Client: The target is a lipocalin-like protein from Marinilabiliaceae: MKNLKPIFPVFIFFLLVSCNYNAETESPLVGEWSFIEGFSNGKPNFIDEEHRTKVFNSNGTFYISHHEQGNENIEFKGKFETVDDNHFKEILNSSTSVIYAYEIKNDTLTFEGELKIPMENGSYRTVRVKEKWAKR

The starting binder is a nanobody: QVQLQESGGGLVQAGGSLRLSCTTSGFTPLMKKVSWFRQAPGEEREFVGRIPKLTGNTRYADSVKGRFTISRDNAKNTFYLQMNSLKTEDTAVYYCAARFLSEPDLYWGQGTQVTVSS

Predicted structure:
Amino acid sequence: MKNLKPIFPVFIFFLLVSCNYNAETESPLVGEWSFIEGFSNGKPNFIDEEHRTKVFNSNGTFYISHHEQGNENIEFKGKFETVDDNHFKEILNSSTSVIYAYEIKNDTLTFEGELKIPMENGSYRTVRVKEKWAKR
Amino acid sequence: QVQLQESGGGLVQAGGSLRLSCTTSGFTPLMKKVSWFRQAPGEEREFVGRIPKLTGNTRYADSVKGRFTISRDNAKNTFYLQMNSLKTEDTAVYYCAARFLSEPDLYWGQGTQVTVSS
Repeated sequence: MKNLKPIFPVFIFFLLVSCNYNAETESPLVGEWSFIEGFSNGKPNFIDEEHRTKVFNSNGTFYISHHEQGNENIEFKGKFETVDDNHFKEILNSSTSVIYAYEIKNDTLTFEGELKIPMENGSYRTVRVKEKWAKR
Repeated sequence: QVQLQESGGGLVQAGGSLRLSCTTSGFTPLMKKVSWFRQAPGEEREFVGRIPKLTGNTRYADSVKGRFTISRDNAKNTFYLQMNSLKTEDTAVYYCAARFLSEPDLYWGQGTQVTVSS
């Protein structure tokens, strides 16, 4: 007669593998972040808006919004990919993407990178982005 | 480079209406919102209102609320300022300006004159 105990461990092992699989796929970026400060080419950005939020979704999408009198106004949305432990990529449209160096420390996300904007003459305009966000 | 051009300015009697247009051209995929400003002679530039690109949630300065309406025609890359019940204090050069993702400065149009006579 076969020992029935190994059958129960097999089912438990199955469940543990499923739990581990889900835990291994989630980027530390996923979640909601509140704006602290940001700079574009050394100048403050987002200075004309209140209560700005950045959301990274587990499906690889992100958006930026602000709240105004109880309404959420989506300002921008796109896709992201984790590149490695210190870099992520934002895909802003079919022709524009940026790789950011990032760090998460004490529930604070900091990132920086160079956004290259295509110009009509075939050149690029470079915007050096530096931002800090707090976990909500 | 993005260009903004206002049109539709002119002379109008108090109580009248005028519709301004702001046409955008060039690379616009990163545009977040368009704002209208105005400047009377000897005054600082004053916020009038704005419209986000992705939502329709407009905002207006208290001085124009209920009289001015901002709208967008996505197919024409054009933004409108409908000005109703015009007052002589609405006399100014009107500017449209665009905010782009991760840009340090606003992109400004050249302005259009609106003159409201009594």

Where do they meet?

Consultant: Across the target's strands and neighbouring loops, where hydrophobic Phe76 and Leu92 lie among charged residues such as Glu49, Arg52, Glu68 and Glu75. All structures and outcomes here are computed, not measured. Numbering is sequential along each chain, not an antibody scheme.

Client: In the binder's CDR3, Ser102 makes a backbone hydrogen bond to target Ser40. Tell me if S102Y compromises binding.

Consultant: It doesn't; predicted binding is far stronger. Tyrosine keeps that bond, adds others to target Lys54 and Glu90, and lies against Tyr100, Leu115, Val129 and Glu131, probably filling space serine leaves empty. This design becomes the reference, the best so far, on which replacements are made and judged.

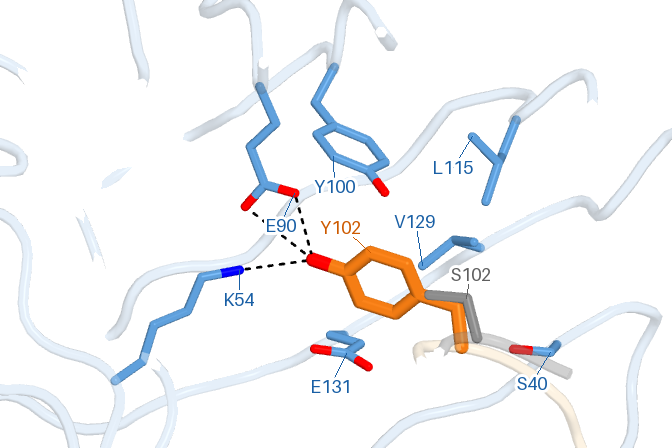
S102Y (old side chain gray, new orange) with target residues in blue, including Ser40, Lys54, Glu90 and Leu115. The close-ups each come from a single predicted structure, whose polar contacts are dashed; only those that persist from model to model count as bonds in the text.

Client: In CDR2, Asn57 hydrogen-bonds to target Asn71 and Asn73. Estimate whether N57L improves, impairs or maintains binding.

Consultant: Likely impairs. Leucine only grazes target Asn73, suggesting that this spot rewards hydrogen bonding over hydrophobic bulk.

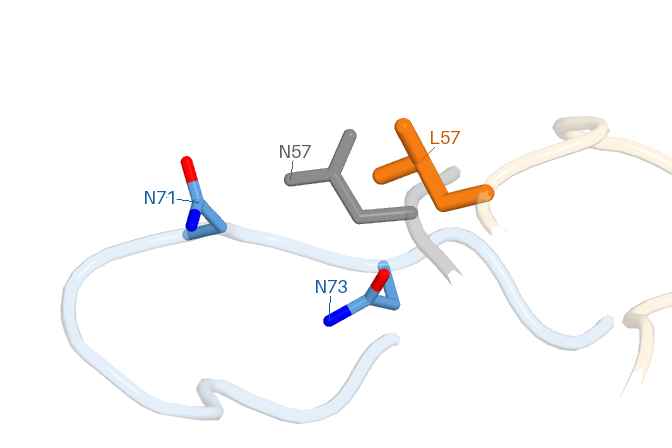
N57L with target Asn71 and Asn73.

Client: Binder Asp105 forms a salt bridge with target Lys43, and Tyr107 hydrogen-bonds to target Arg125. Does D105E/Y107Q bind less well than the reference?

Consultant: Yes, less well, as modelled. Neither new residue holds a lasting contact. The lost links may explain it, though their effects can't be separated.

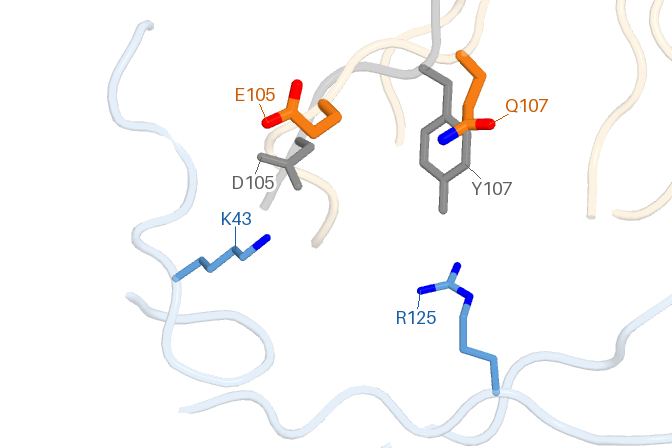
D105E/Y107Q with target Lys43 and Arg125.

Client: In CDR1, Lys32 pairs with target Glu49 and touches Glu75, close to Arg52. Does K32L gain or lose affinity?

Consultant: It gains predicted affinity and becomes the reference. Leucine nestles against target Phe46, Glu75 and Phe76. Hydrophobic contact and relief from Arg52's positive charge plausibly outweigh the lost salt bridge.

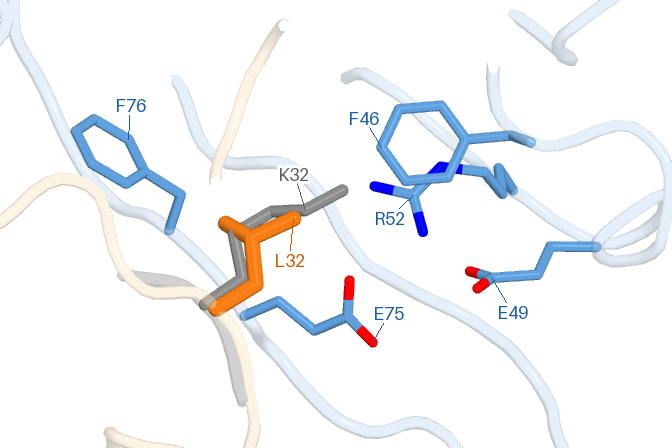
K32L with target Phe46, Glu49, Arg52, Glu75 and Phe76.

Client: Binder Lys33 bridges to target Glu49 and Glu75, while Tyr102 bonds to target Ser40, Glu90 and Tyr100. Give a verdict on K33V/Y102H: tighter, looser or the same?

Consultant: Looser, by prediction. Valine makes no stable contact, while histidine bonds to target Ser40, Tyr100 and Glu131. The missing lysine contacts may matter, but this pair alone can't establish that.

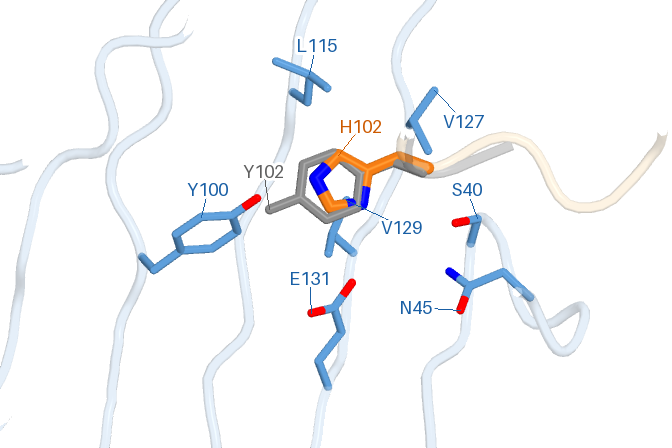
Y102H with target Ser40, Tyr100 and Glu131.

Client: Tell me if K33N, replacing that same salt-bridging lysine, compromises binding.

Consultant: No, predicted binding is intact, and a tie leaves the reference unchanged. Asparagine hydrogen-bonds to target Glu75, so a neutral polar contact may suffice.

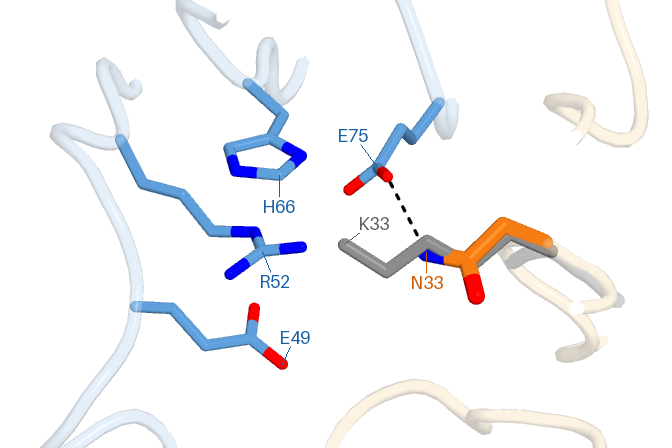
K33N with target Glu49, Arg52 and Glu75.

Client: Binder Gly26 has a backbone hydrogen bond to target Glu120; binder Thr28 has no regular partner. What is your estimate for G26N/T28L?

Consultant: It likely maintains binding. Asparagine merely brushes Glu120 and leucine finds no partner, so both positions seem peripheral.

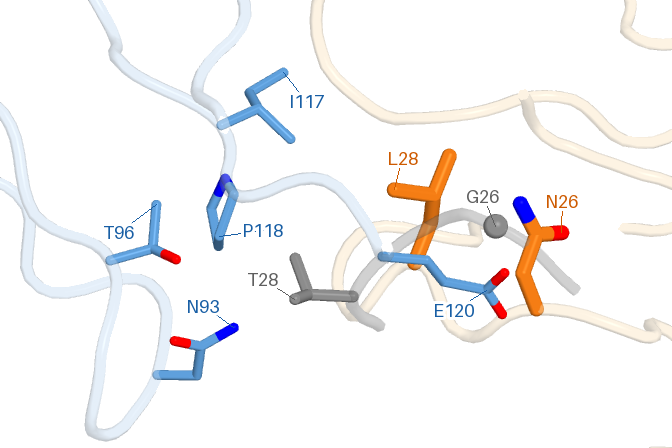
G26N/T28L with target Asn93, Ile117 and Glu120.

Client: Besides its hydrogen bonds, binder Tyr102 rests on target Leu115 and Val129. Does Y102H alone bind less well than the reference?

Consultant: No, about as well in the predictions. Histidine retains that packing and bonds to target Ser40 and Glu131, so another polar ring apparently serves. This points to K33V, alone or in combination, in the earlier pair's loss.

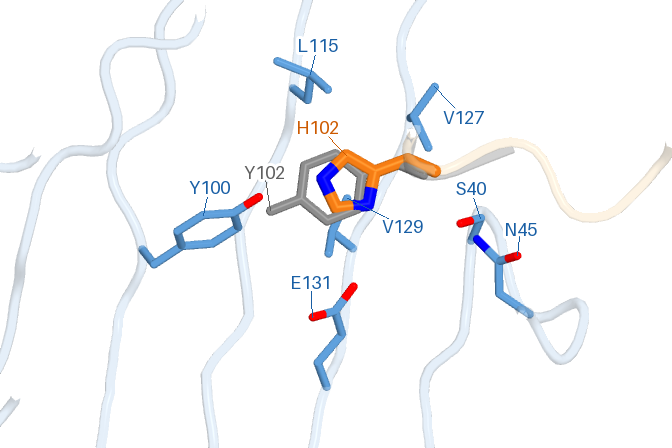
Y102H with target Leu115, Val129 and Glu131.

Client: Binder Leu32 touches target Phe46, Glu75 and Phe76; Asn57 bonds to target Asn71 and Asn73. Does L32Y/N57S gain or lose affinity?

Consultant: It loses predicted affinity. Tyrosine keeps Phe46 and Glu75 but misses Phe76, and serine keeps only the backbone bond to Asn73. Either loss could be responsible.

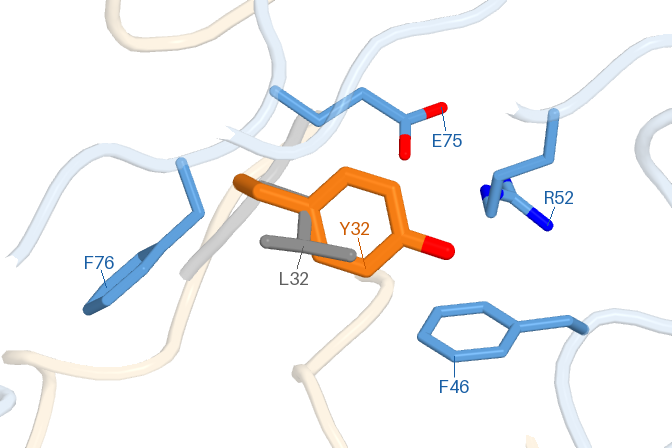
L32Y with target Phe46, Glu75 and Phe76.

Client: In CDR3, Leu101 leans on target Phe76. Your verdict on L101F?

Consultant: Far looser, as computed. Phenylalanine reaches target Ile64, Phe76 and Leu92, while binder Arg99 loses its salt bridge to target Glu49. The contacts hardly explain so large a drop; perhaps the rigid ring crowds the interface.

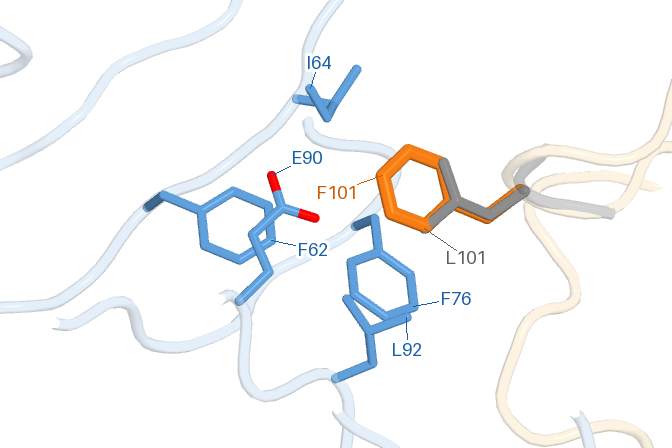
L101F with target Ile64, Phe76 and Leu92.

Client: CDR2's Pro52 touches target Asn73, and CDR3's Arg99 touches target Phe46 and pairs with Glu49. Does P52L/R99Y compromise binding?

Consultant: It doesn't; it strengthens predicted binding, and both replacements enter the reference. Leucine meets target His66. Tyrosine lies against target Phe46 and Asp48 and hydrogen-bonds to Phe46's backbone. A better fit at either position could account for the gain.

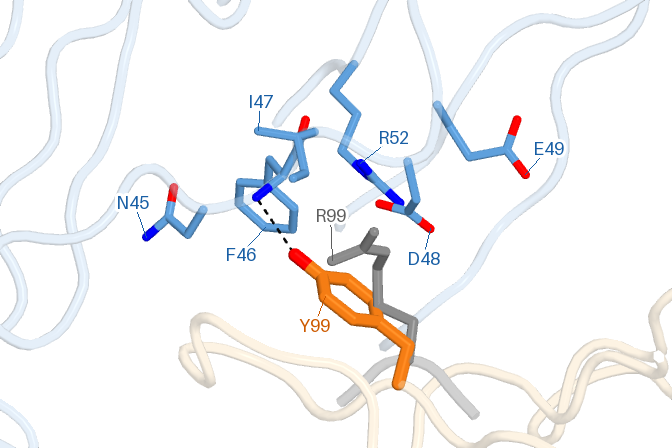
R99Y with target Phe46, Asp48 and Glu49.

Client: CDR2's Leu54 lies along target Ile74, Glu75, Phe76 and Lys77. Does L54Y improve, impair or maintain binding?

Consultant: Likely impairs. Tyrosine keeps only Ile74 and Lys77, suggesting that its flat ring follows this strand less snugly.

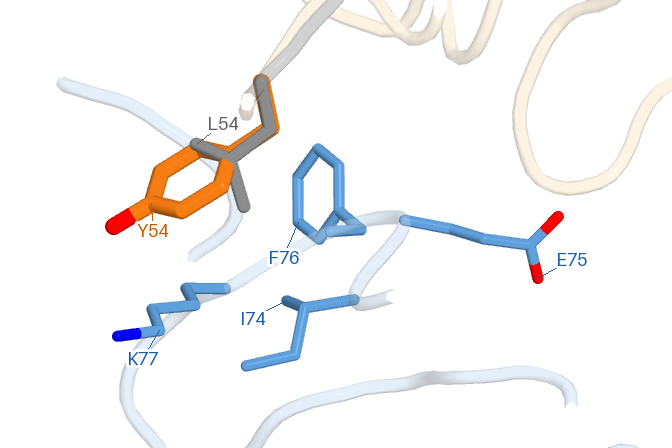
L54Y with target Ile74, Glu75, Phe76 and Lys77.

Client: CDR1's Pro29 sits against target Asn93. Does P29S bind less well than the reference?

Consultant: No, it is expected to bind about as well. Serine hydrogen-bonds to Asn93, apparently an even trade for the packing.

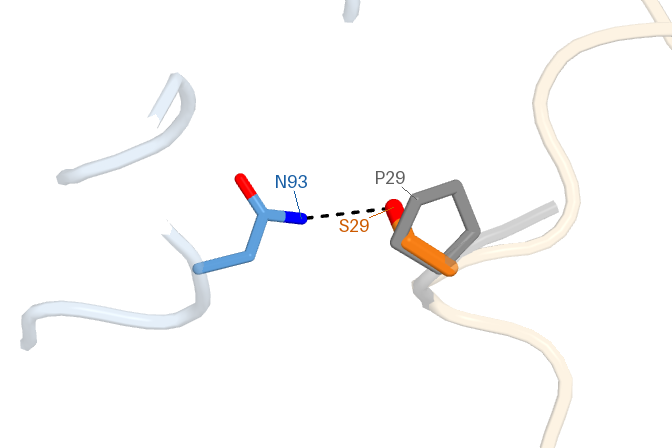
P29S with target Asn93.

Client: Binder Phe27 skims target Asn93, Ser95, Thr96 and Ile117, and Tyr107 bonds to target Arg125. Does F27R/Y107E gain or lose affinity?

Consultant: Neither; predicted affinity is essentially unchanged. Arginine meets target Pro118, and glutamate has no persistent partner. Tyr107's bond may be dispensable, unless the arginine compensates.

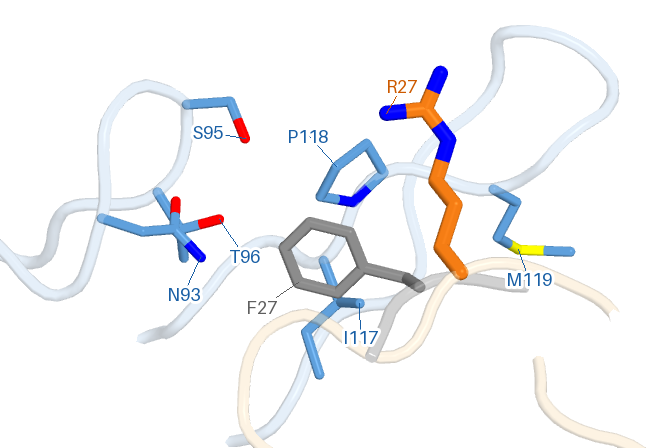
F27R with target Asn93, Ile117 and Pro118.

Client: Binder Tyr102 now bonds to target Ser40, Lys54 and Glu90, and its packing includes Leu92. Your verdict on Y102H in this reference?

Consultant: About the same, as modelled. Histidine bonds to target Ser40, Tyr100 and Glu131 and still covers Leu115 and Val129. Ring packing seems to matter more than the particular hydrogen-bond partners.

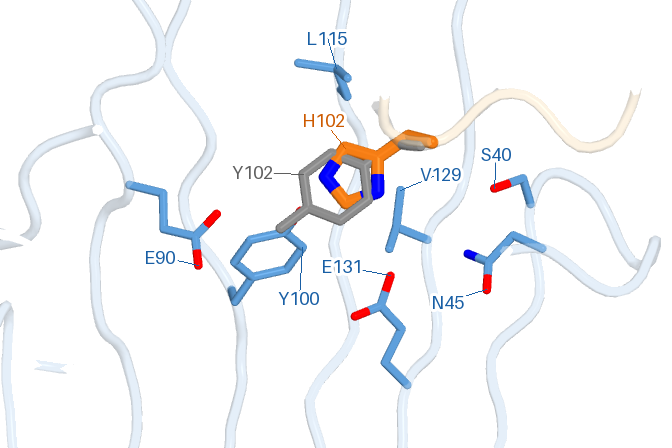
Y102H with target Glu90, Tyr100, Leu115 and Glu131.

Client: Tell me if F27I, replacing the phenylalanine that skims target Asn93 and Ile117, compromises binding.

Consultant: No, computed binding is intact. Isoleucine settles against target Pro118, Met119 and Glu120, consistent with a tolerant edge position.

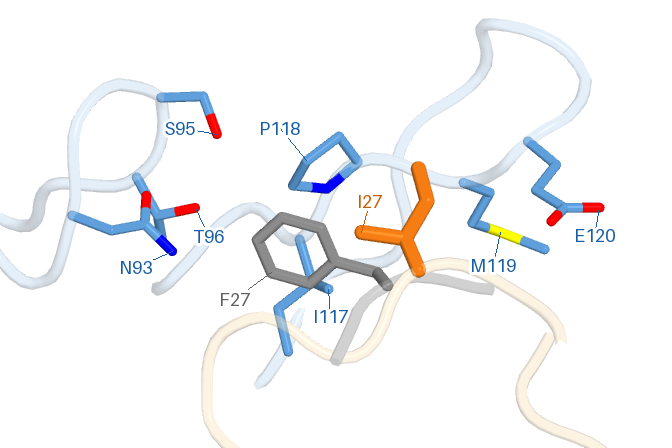
F27I with target Pro118, Met119 and Glu120.

Client: Binder Leu32 now touches just target Phe76. Estimate the effect of L32D.

Consultant: It likely impairs binding. Aspartate gives up that contact and brings a negative charge near target Glu75, probably adding repulsion.

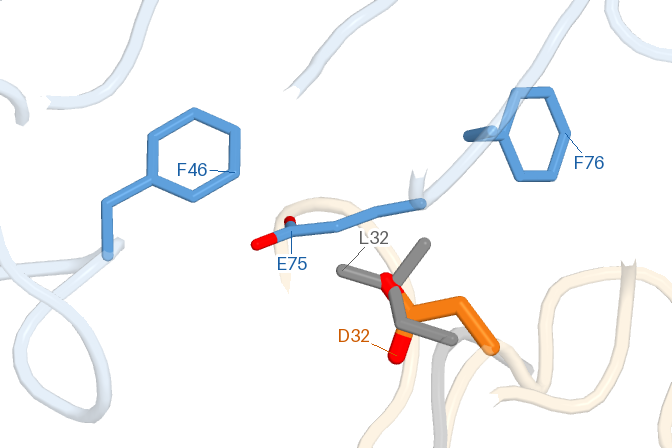
L32D with target Phe46, Glu75 and Phe76.

Client: CDR2's Arg50 forms a salt bridge with target Glu68. Does R50H bind less well than the reference?

Consultant: No, about as well, by prediction. Histidine only brushes target Glu49 and His66. Binder Arg59 also pairs with Glu68 in the reference, which may make this bridge redundant.

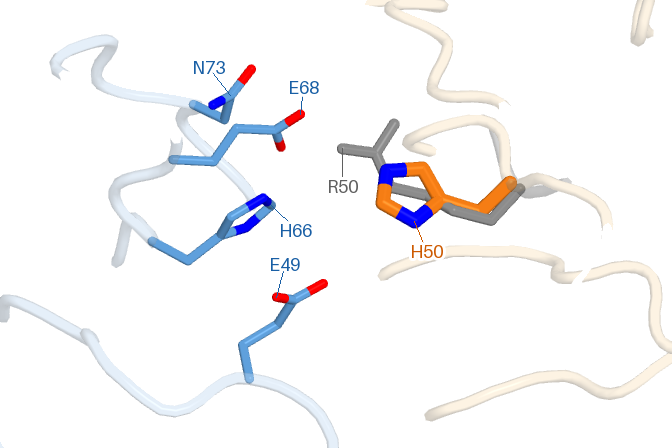
R50H with target Glu49, His66 and Glu68.

Client: Which design is best overall?

Consultant: K32L/P52L/R99Y/S102Y, predicted to bind far better than the start, with a confidently modelled interface: QVQLQESGGGLVQAGGSLRLSCTTSGFTPLMLKVSWFRQAPGEEREFVGRILKLTGNTRYADSVKGRFTISRDNAKNTFYLQMNSLKTEDTAVYYCAAYFLYEPDLYWGQGTQVTVSS

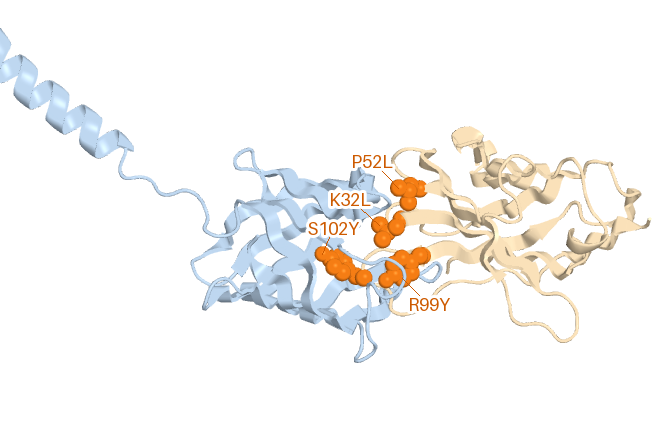
The final complex, target pale blue and binder pale orange, with side chains that differ from the start as orange spheres.

Client: So what does this target want from a binder?

Consultant: The predictions favor a polar ring, tyrosine or histidine, at binder position 102, over target Leu115 and Val129. They favor leucines at binder positions 32, 54 and 101 around target Phe76, and binder Leu52 with Tyr99, supported only as a pair. Around that core they prefer binder Asn57, a polar residue such as lysine or asparagine at 33, and probably Asp105 facing target Lys43. Binder positions 26 to 29 and 50 tolerate the replacements tried.

They argue against phenylalanine at 101 above all, and against tyrosine at 54, leucine at 57, and either charge at 32, where target Arg52 and Glu75 both lie close.